# A nanobody against a Salinisphaera nucleotidyltransferase family protein

Target sequence: MIRADYNPYMHALIENNRRAIAELCRRHRVHRLEVFGSLLRDDFDARDSDVDLIVEFEQDAAHSFENYLALKESLEHLFERSVDLIEPRTIRNRRLRHYIEQSKSSVYDAA

Starting nanobody (VHH): DVQLQASGGGSVQAGGSLRLSCVASQNVSLRSSAGWYRQVPGSQRERVALIGRYITMYAGSVEGRFTISRDNAKNSIYLQMNNLKPEDSAVYYCRAFSGRVYWGQGTQVTVSS

This is the structural model for those sequences.
């Protein structure tokens, strides 16, 4: 087990919405969606915290700015929170990448 | 009643620079996901730049020329626009999510050739 500490609000938010998330992911041609930072102690606000997601689109849906924006806004509506939707290829910071790998959990996987 | 105040627009010649500012009222947080959008009359708003907690993202047409930044102490985000082109002419809006979506009133950028 690599997840020792855990944000119960984030977990419930994801689990209670799994079907809606899957439908959005299918509609927006998402290959994989992951959540990270399941427990944050420094700047965390349990009721108003951002939802931090790693998204990988199907190849023919990658780089569609309109598709990316529509998914982000739909997730913000669904979660009633700000969504930070990050594509793996845009992560340049090694410390951030390491943090994500240690704290990420699967949300949706197309296949 | 304006929760986000955008400013810094103006007229410049192609190749010039402008710096846009967006100041949020105390009850609107910019420390997470915020960004800049632009709109040419008769077109849909398009995303220009977004700043999140961990990463920034840019529209391809502005990457390398525009830089988004945030100053949490001033509850502000900025857009530094360099090497401006006539196609950058638009009304620029800031957007933030803080319990709900907030939009600024817009600031006009006009780039002449």
């Amino acid at each position: 087990m690599i997840r020792a500490d855990y944000n119960p609000y984030m977990h419930a938010l994801i689990e209670n919405n799994r079907r809606a998330i899957a439908e959005l992911c299918r509609r927006h041609r998402v290959h994989r969606l992951e959540v990270f930072g399941s427990l944050l102690r420094d700047d965390f606000d349990a009721r108003d915290s951002d939802v931090d997601l790693i998204v990988e689109f199907e190849q023919d849906a990658a780089h569609s700015f309109e598709n990316y924006l529509a998914l982000k806004e739909s997730l913000e509506h669904l979660f009633e929170r700000s969504v930070d939707l990050i594509e793996p290829r845009t992560i340049r910071n090694r410390r951030l990448r390491h943090y994500i790998e240690q704290s990420k959990s699967s949300v949706y996987d197309a296949a | 009643d304006v929760q986000l105040q955008a400013s810094g627009g103006g007229s410049v010649q192609a190749g010039g620079s402008l710096r846009l500012s967006c100041v949020a009222s105390q009850n609107v947080s910019l420390r997470s996901s915020a960004g800049w959008y632009r709109q040419v009359p008769g077109s849909q708003r398009e995303r220009v730049a977004l700043i999140g907690r961990y990463i920034t993202m840019y529209a391809g047409s502005v990457e390398g020329r525009f830089t988004i930044s945030r100053d949490n102490a001033k509850n502000s985000i900025y857009l530094q626009m360099n090497n401006l082109k006539p196609e950058d002419s638009a009304v620029y809006y800031c957007r933030a999510f803080s319990g709900r979506v907030y939009w600024g009133q817009g600031t006009q950028v006009t780039v002449s050739s």

The target is a nucleotidyltransferase family protein from an unclassified Salinisphaera. Its site includes a helical stretch that runs from hydrophobic Phe65, Tyr68 and Leu69 to charged Lys72, Glu73 and Glu76. Nearby lie an acidic patch (Asp50, Asp52, Asp84) and a hydrophobic patch (Phe36, Ile86, Leu96). The nanobody meets this surface with all three CDR loops and part of its framework.

All structures and outcomes here are computed predictions, not measurements. Numbering is sequential along each chain and follows no antibody scheme. Each variant is compared with the reference, the best design so far.

## CDR2 and CDR1 at the helix and acidic patch

The first variant changes binder Met57 to Lys, in CDR2, where the methionine rests against target Tyr68. It is predicted to bind better and becomes the reference. Lys57 keeps that contact, reaches target Phe65 and forms a salt bridge with Glu87, despite the target's nearby Arg89. The pose shifts, and framework Tyr37 and Arg47 engage target Glu73. Lysine probably suits this spot because its hydrocarbon stem can lie against rings while its tip meets an acid.

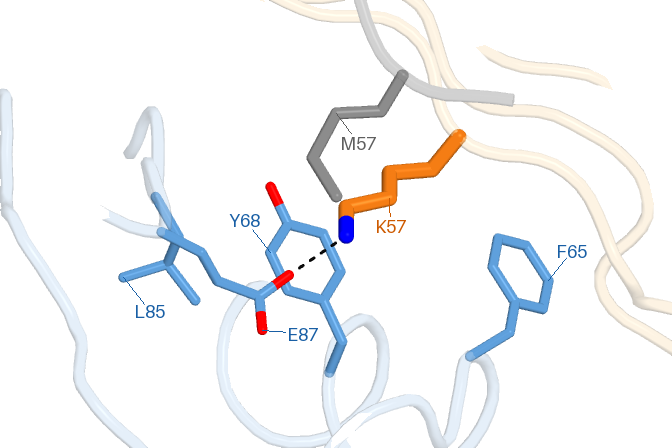
Met57 to Lys, with the old side chain gray, the new one orange, and target Phe65, Tyr68, Leu85 and Glu87 blue. The close-ups each come from a single predicted structure, whose polar contacts are dashed; the text counts only contacts that most of the models share.

In CDR1, Ser32 to Tyr replaces a serine that hydrogen-bonds to target Asp50 and Ser82. By the model, this variant is less likely to bind. The ring leans on target Asp48 and Asp50 but makes neither bond, which suggests that added bulk is a poor exchange for a well-placed hydroxyl.

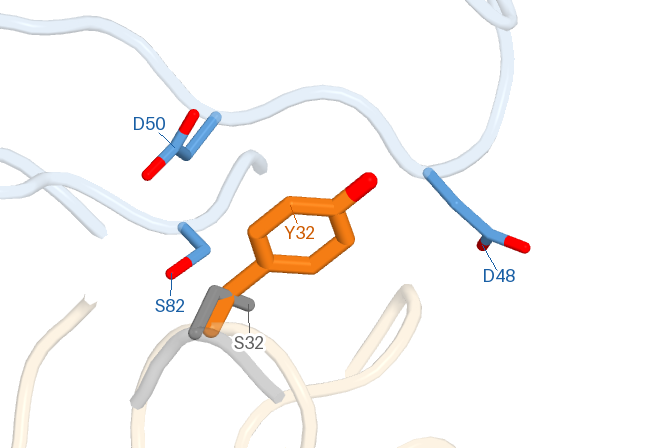
Ser32 to Tyr, beside target Asp48, Asp50 and Ser82.

Its neighbor, binder Ser33, hydrogen-bonds to target Lys72 and Glu76. With Ser33 to Asp, the design is predicted to bind far worse. The aspartate pairs with Lys72 but also sits close to Glu76, and binder Arg95 loses its salt bridge to that glutamate. Where opposite charges lie side by side, attraction to one may be outweighed by repulsion from the other.

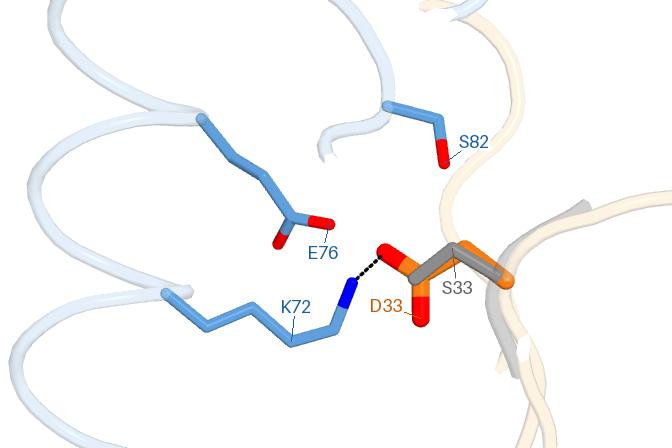
Ser33 to Asp, with target Lys72, Glu76 and Ser82.

Arg53 to Leu alters a CDR2 residue that forms salt bridges with target Asp50 and Asp52 and a backbone hydrogen bond to Asp84. Predicted binding is worse. Leucine only grazes Asp84, and the likely cost is the loss of a positive partner for the acidic patch.

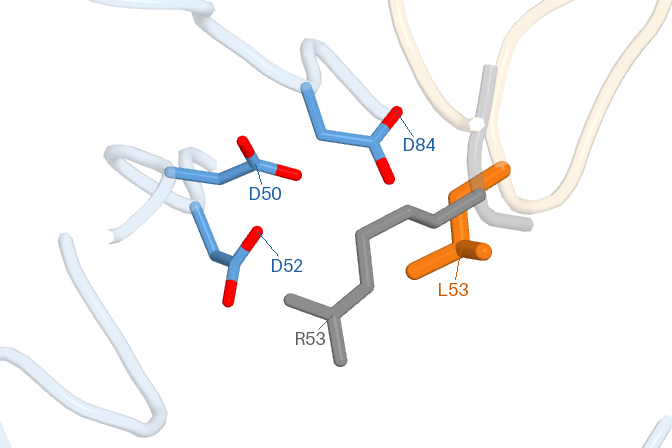
Arg53 to Leu, facing target Asp50, Asp52 and Asp84.

Binder Lys57 lies against target Phe65 and Tyr68 and pairs with Glu87. Changing Lys57 to Arg leaves predicted binding about the same, so lysine stays. Arginine keeps these contacts, as one might expect of another long, positive side chain.

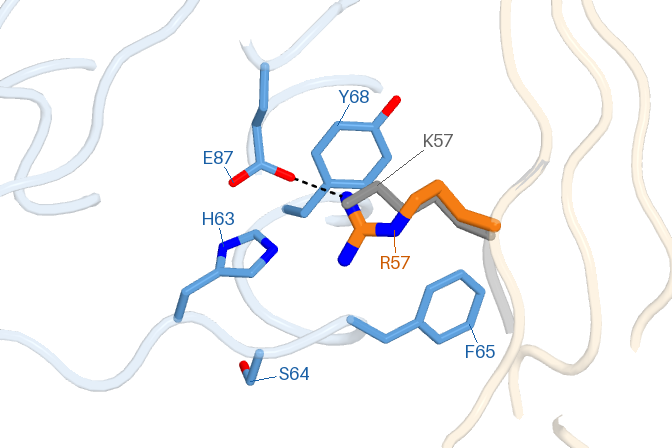
Lys57 to Arg, near target Phe65, Tyr68 and Glu87.

Ser33 to Asn puts a neutral amide in place of the binder hydroxyl bonded to target Lys72 and Glu76. This variant is predicted to bind worse. Asparagine bonds instead to target Ser82 and the backbone of Val83. Since a neutral replacement also loses ground, serine's small size and its bonds to the helix probably matter in themselves.

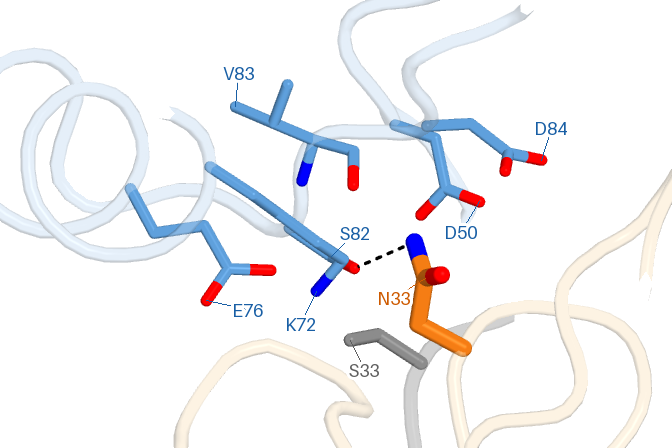
Ser33 to Asn, among target Lys72, Glu76, Ser82 and Val83.

Lys57 to Trp brings a large ring to the binder position that touches target Phe65, Tyr68 and Glu87. The model finds it about as likely to bind, and the reference stands. The nanobody adopts a different pose, with tryptophan against target Ile86 and Thr90 and hydrogen-bonded to the latter. These contacts may offset the lost salt bridge, but they do not show that tryptophan fits the earlier pose.

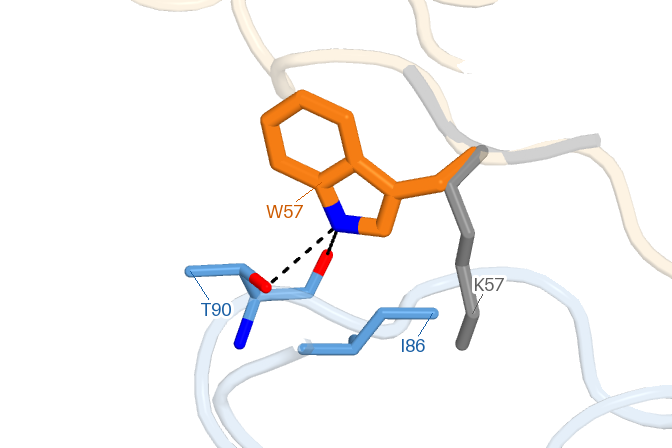
Lys57 to Trp, with the old binder laid onto the new pose beside target Ile86 and Thr90.

## CDR3 and the neighboring loops along the helix

One variant combines Tyr58 to Leu in CDR2 with Phe97 to Arg and Gly99 to Arg in CDR3. Phe97 lies against target Glu76, Glu80, Arg81 and Ser82, while Tyr58 only brushes target Phe65, and Gly99 target Glu80. The combination is predicted to bind better, and all three substitutions enter the reference.

Arg97 touches target Glu76 and Glu80 and hydrogen-bonds to the Glu76 backbone. Leu58 remains peripheral, and Arg99 sits near the like charge of the target's Arg47. Salt bridges from binder Arg53 to target Asp52 and from binder Arg95 to target Glu76 disappear. These mixed changes do not clearly explain the gain, and no single substitution can take the credit.

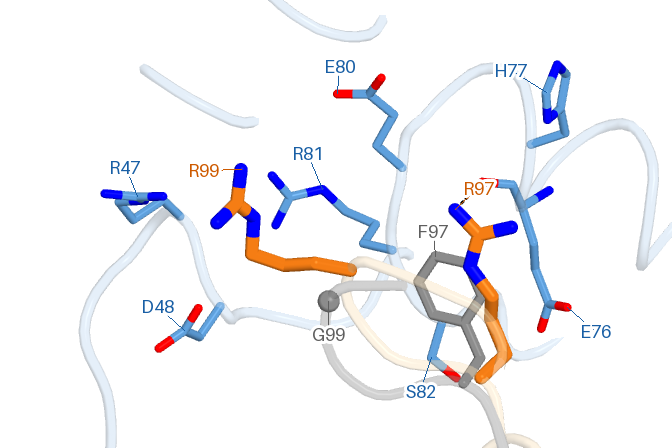
Phe97 to Arg and Gly99 to Arg, with target Arg47, Glu76, Glu80, Arg81 and Ser82.

Leu50 to Val shortens a CDR2 side chain that contacts target Tyr68, Leu69 and Lys72. Predicted binding hardly changes, and leucine is kept. Valine reaches only Leu69, so the position appears to tolerate a smaller hydrophobic residue.

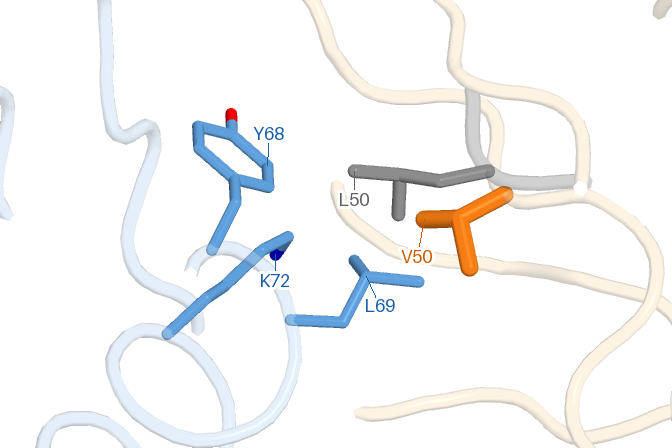
Leu50 to Val, opposite target Tyr68, Leu69 and Lys72.

Binder Ala59 rests its methyl group on target Phe65. With Ala59 to Gly, the design is predicted to bind about as well, and the reference is unchanged. Glycine scarcely reaches the ring, suggesting that this small contact contributes little.

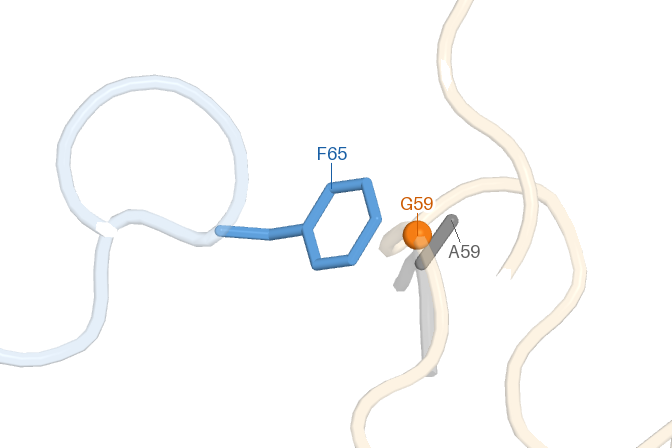
Ala59 to Gly, beside target Phe65.

The next variant joins binder Ser33 to Asn, Lys57 to Ile and Leu58 to Tyr. In the reference, the serine bonds to target Glu76, the lysine meets Phe65, Tyr68 and Glu87, and the leucine skims Phe65. By the model, the variant is far less likely to bind. No reliable arrangement of the complex emerges, so new contacts cannot be read. Asn33 is unfavorable alone in an earlier reference and isoleucine cannot form a salt bridge, but each substitution's share is unknown.

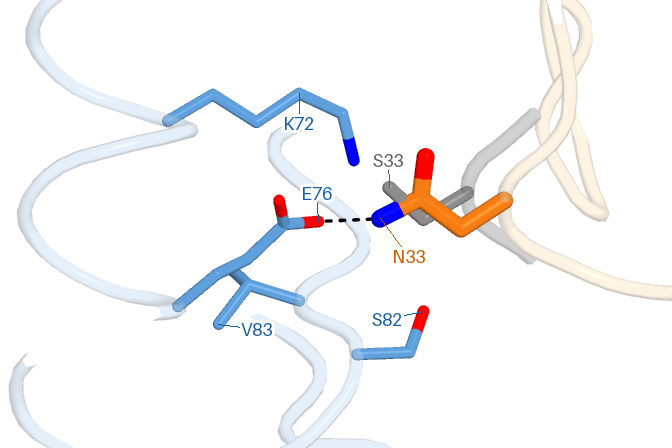
Ser33 to Asn, shown with target Lys72, Glu76, Ser82 and Val83.

Within CDR3, Arg97 to Tyr, Ser98 to Asn and Arg99 to Glu come together. Arg97 contacts target Glu76 and Glu80, Ser98 lightly meets target Glu80, Arg81 and Ser82, and Arg99 lies near target Arg47. The result is predicted to bind far worse. Tyr97 keeps the arginine's contacts and adds target Arg81, while Asn98 and Glu99 make only glancing contact. Binder Arg53 loses a salt bridge with target Asp84. A more negative loop may suit this acid-rich surface poorly, though the substitutions are not tested separately.

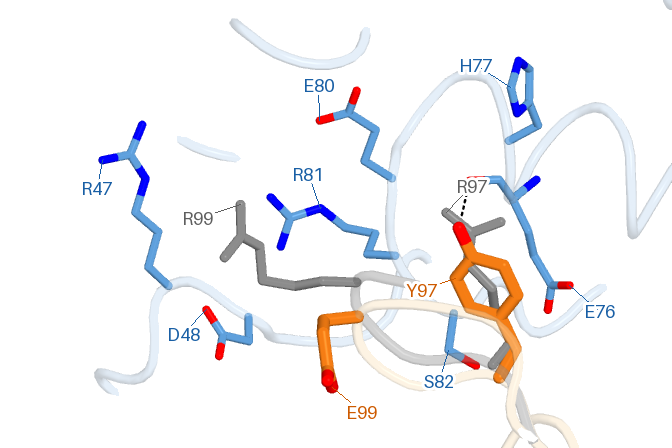
Arg97 to Tyr and Arg99 to Glu, with target Arg47, Glu76, Glu80 and Arg81.

Ser98 to Tyr changes only the middle of those binder residues, at the fringe of target Glu80, Arg81 and Ser82. The model rates it less likely to bind. Tyrosine gains a hydrogen bond to target Asp48, while binder Lys57 comes near the like charge of target Arg89. The contacts offer no clear explanation.

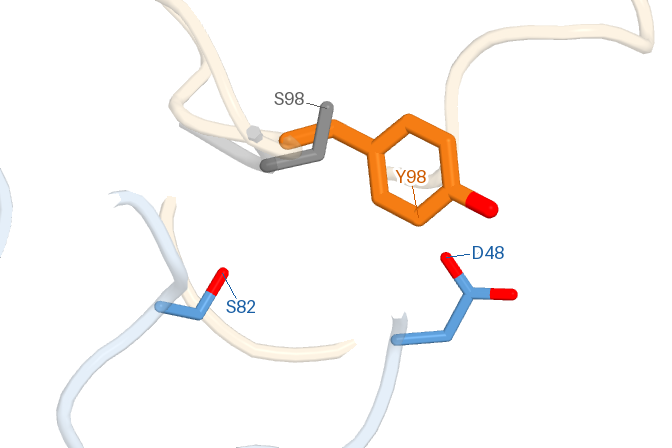
Ser98 to Tyr, near target Asp48 and Ser82.

## CDR2 against the hydrophobic part of the helix

Another variant combines binder Leu50 to Ile, Gly52 to Val and Leu58 to Val. Leu50 sits on target Tyr68, Leu69 and Lys72, while Gly52 and Leu58 just reach target Asp84 and Phe65, respectively. Predicted binding is far worse. Ile50 now meets target Phe65 and Leu69, Val52 takes over Tyr68 and Lys72, and Val58 has no consistent partner. Binder Ser33 loses its bond to target Glu76, and binder Arg53 loses its Asp50 salt bridge and its backbone bond to Asp84. Added bulk at position 52 might displace these polar contacts, but no variant isolates it.

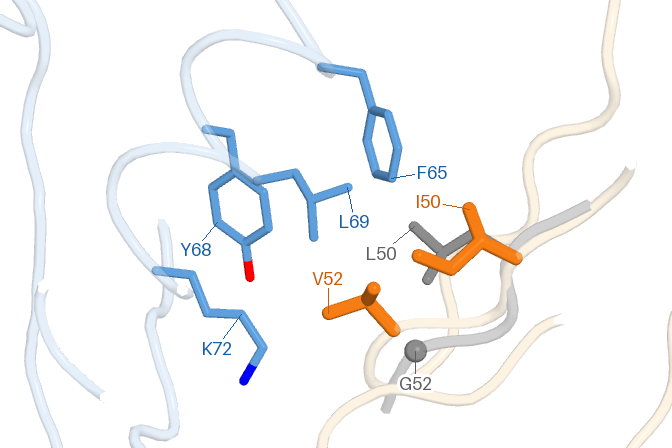
Leu50 to Ile and Gly52 to Val, with the old binder laid onto the new pose beside target Phe65, Tyr68, Leu69 and Lys72.

Ala59 to Gln lengthens the binder side chain resting on target Phe65. The variant is predicted to bind about equally well, so alanine stays. Glutamine touches the same ring, and together with the glycine result this suggests a permissive position.

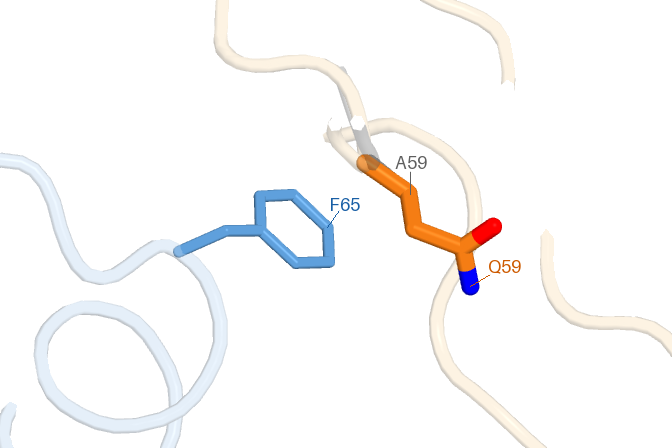
Ala59 to Gln, beside target Phe65.

Leu50 to Met places an unbranched chain where the binder's leucine meets target Tyr68, Leu69 and Lys72. This variant is predicted to bind better and becomes the reference. Methionine touches the same residues, and binder Arg95 gains a salt bridge with target Glu73. Its flexibility may let the surfaces settle together more closely than leucine or valine allows, although its own contacts do not establish this.

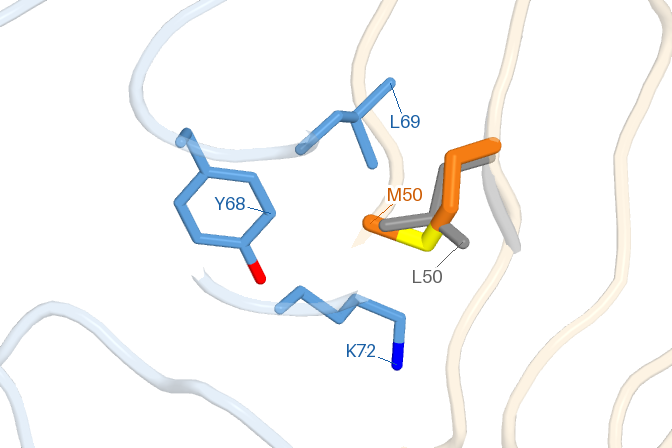
Leu50 to Met, against target Tyr68, Leu69 and Lys72.

## The whole interface

The best design overall carries Leu50 to Met, Met57 to Lys, Tyr58 to Leu, Phe97 to Arg and Gly99 to Arg. It is predicted to bind far better than the starting nanobody, and its interface is modelled with confidence.

Final sequence: DVQLQASGGGSVQAGGSLRLSCVASQNVSLRSSAGWYRQVPGSQRERVAMIGRYITKLAGSVEGRFTISRDNAKNSIYLQMNNLKPEDSAVYYCRARSRRVYWGQGTQVTVSS

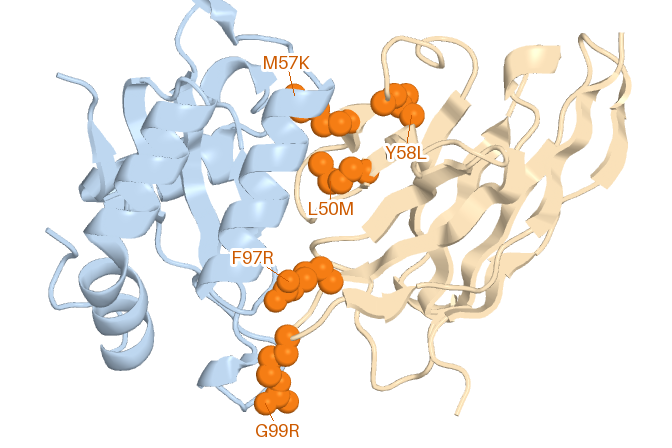
The final complex, with the target pale blue, the binder pale orange and the side chains that differ from the start as orange spheres.

Along the target's helix, the predictions favor long, flexible binder side chains: methionine at 50, and lysine or arginine at 57, where a positive tip reaches target Glu87. At the acidic patch they favor binder Arg53, with small serines at 32 and 33 supplying hydrogen bonds to target Asp50 and Glu76. Arginines at binder positions 97 and 99 are supported only as a group with Leu58. Binder Tyr54 covers the hydrophobic patch, and binder Tyr37, Arg47 and Arg95 converge on target Glu73, though no variant tests these four.

Binder position 59 appears free to vary in size. The predictions argue against replacing the CDR1 serines with larger or acidic residues, removing the charge at 53 or placing tyrosine at 98. Less directly, they also disfavor a more negative CDR3 and beta-branched residues introduced together at 50, 52 and 58.